# Fitting a nanobody to a helix and its neighbouring strands

How can a binder's loops hold a surface where greasy side chains lie next to charged ones? The target, the archaeal UPF0215 protein GF325_03705, offers a largely nonpolar stretch of helix beside strands that mix aromatic, aliphatic and acidic residues. The binder is a nanobody of 123 residues.

Target sequence: MIRSFKPGLQVVGIDDAMHEREDKHTELAFVFCKGTRIEHFLHASIEVDGMDATGVILKKLQDQPACRWFRLIMLHGITVGGFNVVDITQLSRELGTPIIAVTENTPDGDSMLEAVTHVPGGNTKLGYIKQAGELHAVKTKFGKNPVYFHVKGMEVPLAKQYLRKFSIRSKLPECVLLAHVIATGL

Starting nanobody: QVQLVESGGGLVQAGGSLRLSCAASGFTFGILSMGWYRQAPGKEREFVAAIRWITGRTYYADSVKGRFTISRDNAKNTVYLQMNSLKPEDTAVYYCAVAVLLNPRGEAALQYWGQGTQVTVSS

Residues are numbered sequentially along each chain, without an antibody numbering scheme. The structures and binding effects described here may be plausible, but all are computed and none is measured. Every replacement is in the nanobody, and each candidate is made from the best design so far and compared with it.

## The CDR3 loop

What does A109V do in CDR3?

Result: It is predicted to weaken binding. The alanine only grazes the target's V181. Valine adds branched bulk, but this candidate has no reliable modelled pose, so the cause is uncertain. A109 stays.

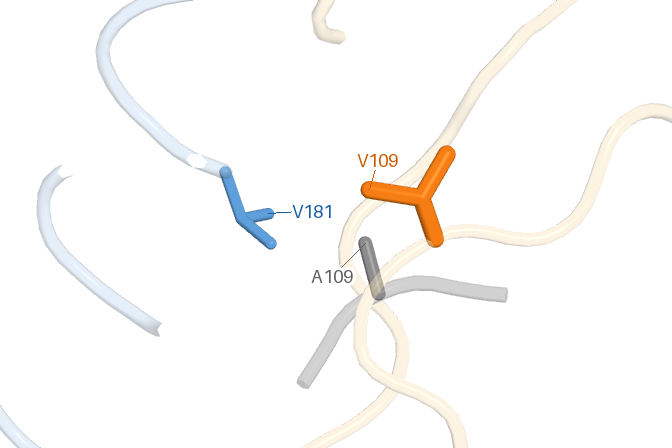
A109V near the target's V181, with the old side chain in gray, the new one in orange and target residues in blue. Here and below, any dashes link polar atoms that lie close in one sampled model; only those that persist from model to model count as bonds in the text.

How does N103S, further back along the loop, fare?

Result: The predicted effect is negative. N103 makes no lasting contact with the target, and the serine version cannot be placed with confidence. The contacts do not explain the loss, and asparagine is retained.

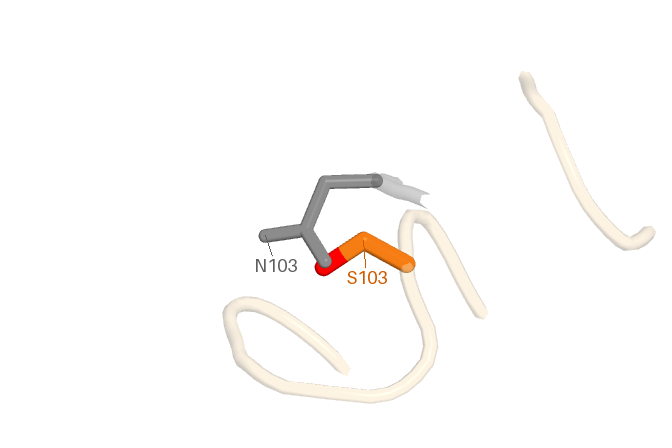
N103S, with no target residue close enough to be drawn.

What happens when L101G removes a CDR3 side chain?

Result: Affinity is expected to fall. L101 has no consistent target contact at this stage, and the glycine candidate's pose is uncertain. Glycine may make the loop too flexible, though that is an inference. Leucine stays.

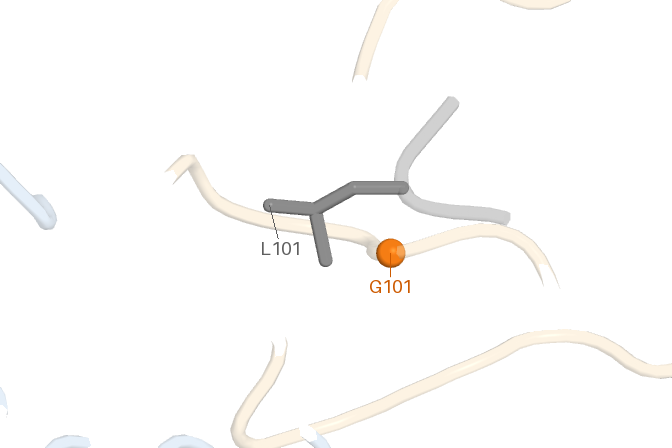
L101G laid onto the earlier design's pose, with no target residue near enough to show.

## CDR2 and the target's strands

How does I54M affect the fit of CDR2?

Result: This replacement is predicted to destabilize the complex. I54 rests against the target's F41, G185 and L186, and its backbone hydrogen-bonds to that of G185. Methionine yields no dependable pose. The stiffer, branched isoleucine may better fit this meeting point of strand and helix end, and it is kept.

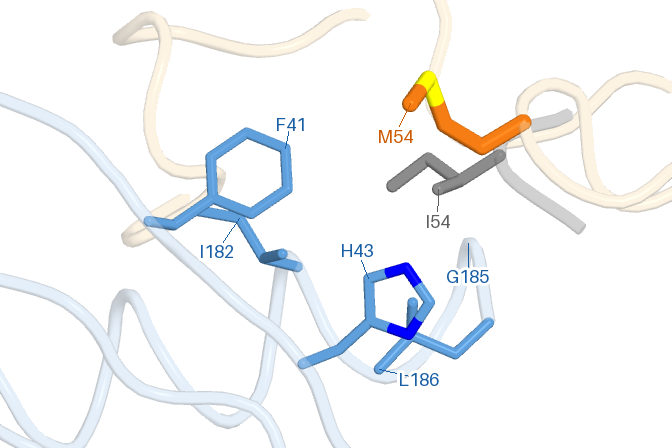
I54M laid onto the earlier design's pose, among the target's F41, H43, I182, G185 and L186.

What follows from R57S, also in CDR2?

Result: It is expected to reduce affinity. R57 forms a salt bridge with the target's E27, which a short, uncharged serine cannot reproduce. That is a likely cause, although the new pose is unresolved. The starting nanobody remains the best design so far.

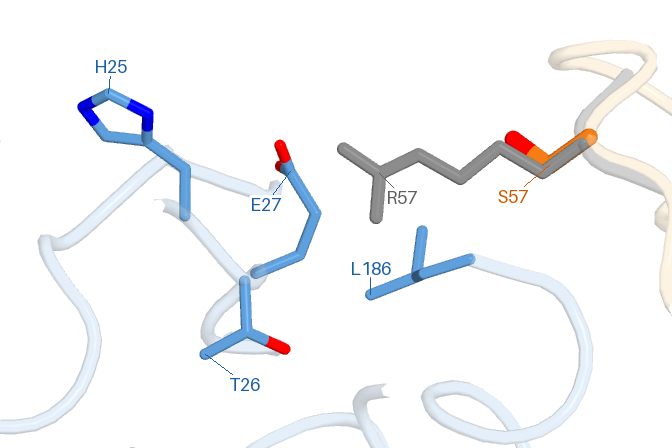
R57S laid onto the earlier design's pose, near the target's H25, T26, E27 and L186.

## Along the target's helix

What does A108L change in CDR3?

Result: It is predicted to strengthen binding. Alanine just brushes the target's R169, whereas leucine lies against L177, L178 and V181 on the target helix. Covering this nonpolar patch with a larger hydrocarbon side chain probably explains the gain. A108L is carried forward.

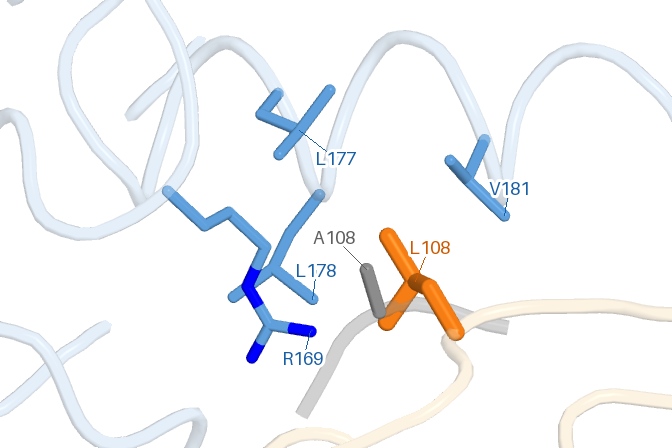
A108L beside the target's R169, L177, L178 and V181.

Does L101I, which moves a side-chain branch, make a difference?

Result: The replacement is expected to enhance affinity. L101 now makes only glancing contact with the target's V181, while isoleucine settles against both V181 and I182. The nanobody's L32 also gains contact with V181. The two isomers have the same size, so shape appears to matter. L101I joins A108L in the best design so far.

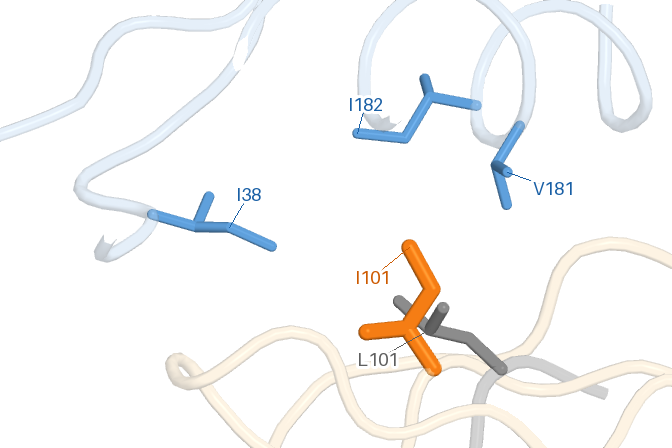
L101I with the target's I38, V181 and I182.

What comes of exchanging one positive residue for another with R52K in CDR2?

Result: Predicted binding is essentially unchanged. Both side chains lie against the target's G185 and L186, but arginine hydrogen-bonds to the backbone of L186 and lysine to that of T184.

Elsewhere, the nanobody's L32 gains contact with the target's G185, and its L108 with the target's L177. Its I54 loses both packing and a backbone hydrogen bond with G185, and its I101 loses contact with the target's V181. These changes seem to cancel, and R52 stays.

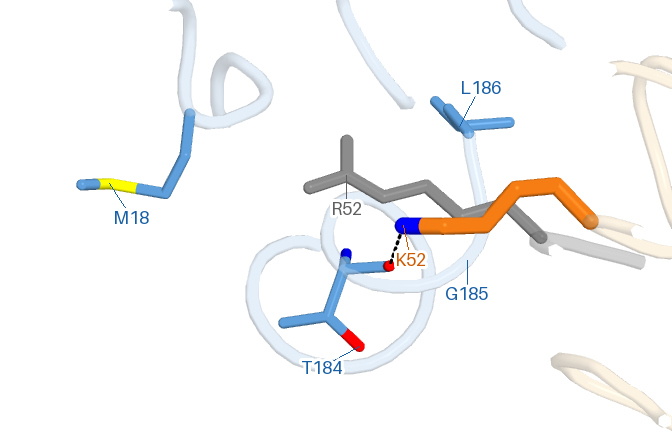
R52K near the target's M18, T184, G185 and L186.

How does the complex respond to I101V?

Result: It is predicted to be strongly destabilized. Isoleucine meets the target's V181 and I182, but valine, one carbon shorter, holds no consistent contact. Branching near the backbone seems insufficient without the reach. I101 is retained.

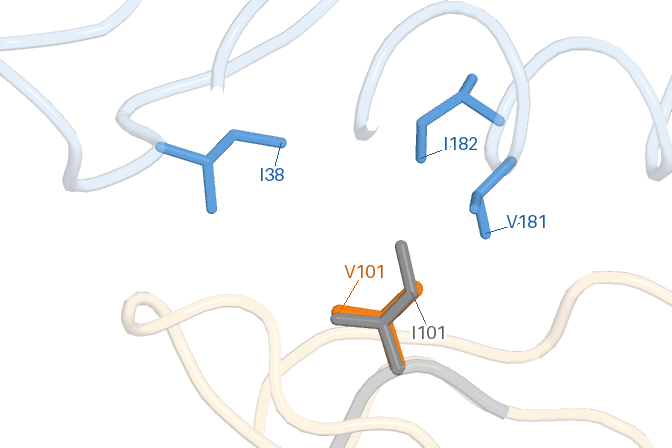
I101V facing the target's I38, V181 and I182.

## Beside the helix end

What is the effect of T55A in CDR2?

Result: The predicted effect is strongly negative. T55 leans on the target's L186, just past the helix. Alanine offers less surface for such packing, but without a trustworthy pose this explanation is tentative. The candidate is set aside.

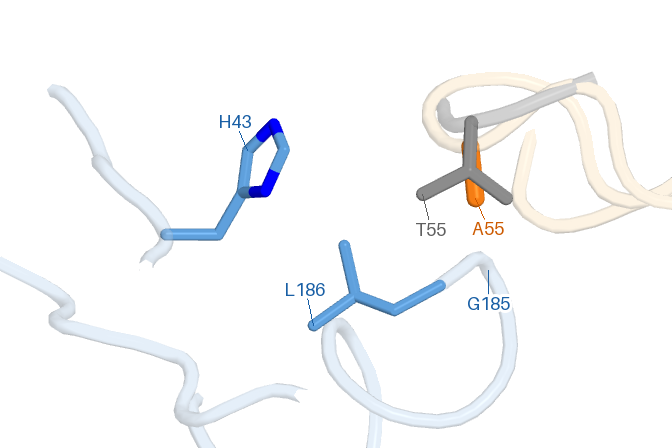
T55A laid onto the earlier design's pose, near the target's H43, G185 and L186.

What happens with T55M/P104D, which alters CDR2 and CDR3 together?

Result: The pair is predicted to stabilize the complex. M55 keeps threonine's contact with the target's L186 and extends to E27 and H43 on the strands. P104 packs against the target's R37 and shares a backbone hydrogen bond with its I38, whereas D104 has no stable target contact.

The pose shifts, and the nanobody's L108 gains contact with the target's L177. The nanobody also loses the packing of L32 on I182, that of R52 on L186, and the backbone bond from I54 to G185. Methionine's reach may help, but neither replacement is tested alone, so neither can take the credit. Both are carried forward.

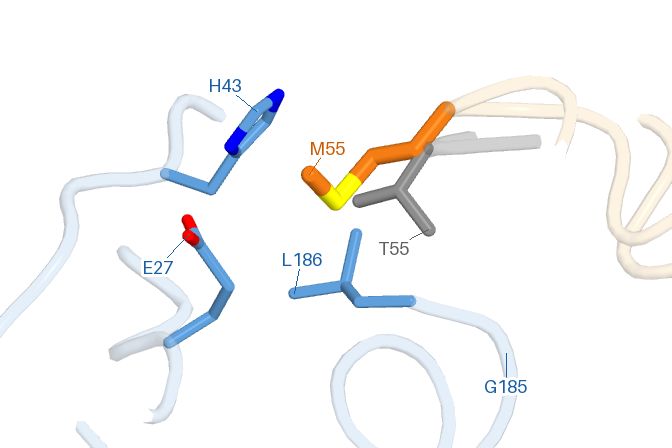
T55M with the target's E27, H43, G185 and L186.

## Around the target's V181, I182 and G185

How does the longer side chain of I101M fare?

Result: It is expected to reduce affinity sharply. In the shifted pose I101 contacts the target's I182, and methionine reaches both I182 and L178. The nanobody's I54 gains contact with the target's G185, while its L32 loses the target's V181. The contacts alone do not explain so large a drop, though a flexible chain may disturb neighbouring packing. Isoleucine stays.

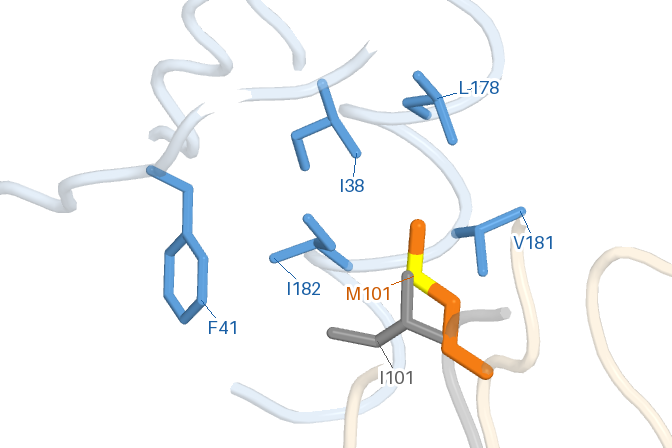
I101M among the target's I38, F41, L178, V181 and I182.

What does L32G do in CDR1?

Result: Binding is predicted to weaken greatly. L32 sits against the target's V181, while glycine scarcely reaches the target's G185, and the pose moves. Losing a nonpolar support on the helix probably accounts for this. Leucine is kept.

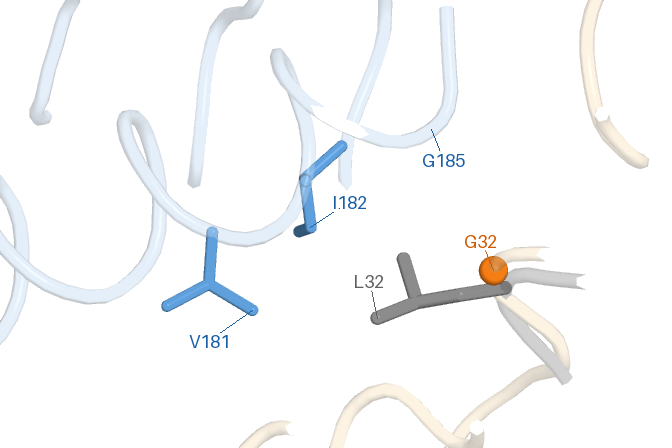
L32G near the target's V181, I182 and G185.

And what about L32M at the same position?

Result: The predicted effect is negative, though milder than with glycine. Methionine keeps the target's V181 and adds I182. The nanobody's R52 gains a hydrogen bond to the backbone of the target's M18 and contact with its L186, and I54 regains its backbone bond to the target's G185. However, the nanobody's L108 loses the target's L177. That loss may matter, but the contacts give no clear explanation. L32 stays.

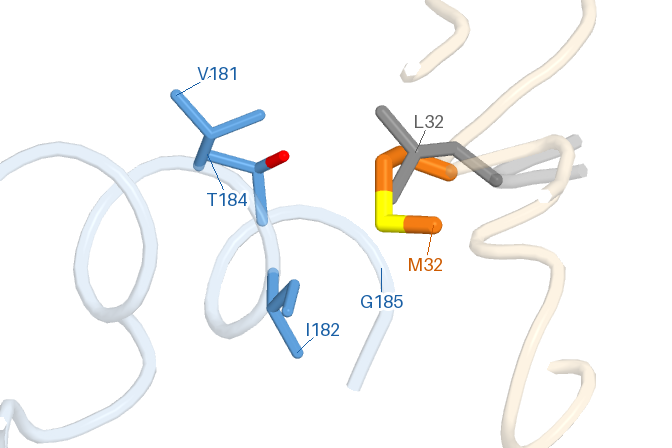
L32M beside the target's V181, I182, T184 and G185.

How does R52G affect CDR2?

Result: It is predicted to destabilize the complex severely. R52 lies against the target's G185, and the glycine candidate has no credible pose. Since lysine is tolerated here, length, positive charge or both may be needed. Arginine is retained.

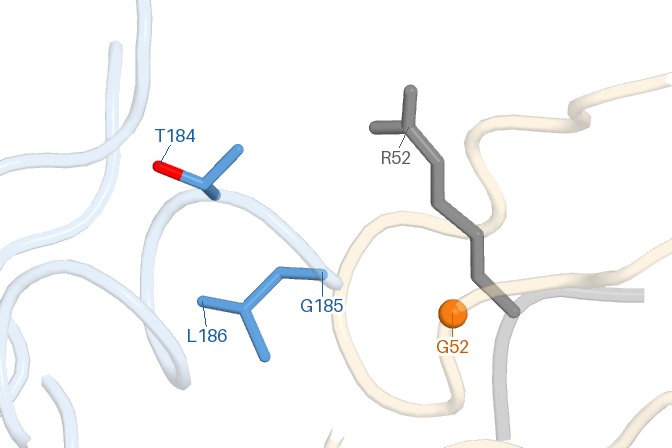
R52G near the target's T184, G185 and L186.

## What this surface asks of a binder

The best design overall carries T55M/L101I/P104D/A108L. It is predicted to bind far more strongly than the starting nanobody, with moderate confidence in the modelled interface.

Final nanobody: QVQLVESGGGLVQAGGSLRLSCAASGFTFGILSMGWYRQAPGKEREFVAAIRWIMGRTYYADSVKGRFTISRDNAKNTVYLQMNSLKPEDTAVYYCAVAVILNDRGELALQYWGQGTQVTVSS

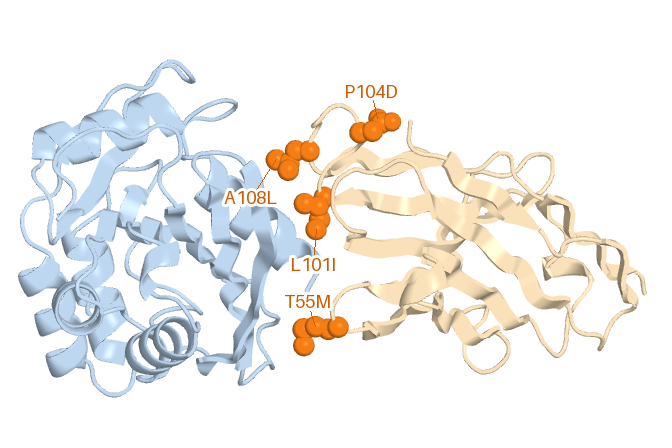
The whole final complex, with the target in pale blue, the nanobody in pale orange and side chains that differ from the start as orange spheres.

The predictions favor closely fitted nonpolar side chains along the target helix: the nanobody's L32 on V181, I101 on I182, and L108 on L177 and nearby R169. Toward the strands, they favor the nanobody's I54 against the target's F41 and L186. Its M55, supported only in combination with D104, spans the target's E27, H43 and L186. Two untested nanobody positions also contribute: F29 meets the target's I38 and F41, and G106 makes a backbone hydrogen bond to the target's R169.

On the polar side, the predictions favor arginine or lysine at nanobody position 52, beside the target's G185. They also prefer arginine to serine at 57, although its initial salt bridge is absent from the final interface.

They argue against shrinking nanobody positions 32, 52, 55 or 101, and against methionine at 32, 54 or 101. On this target, the shape of a side chain appears to matter more than how many residues it touches.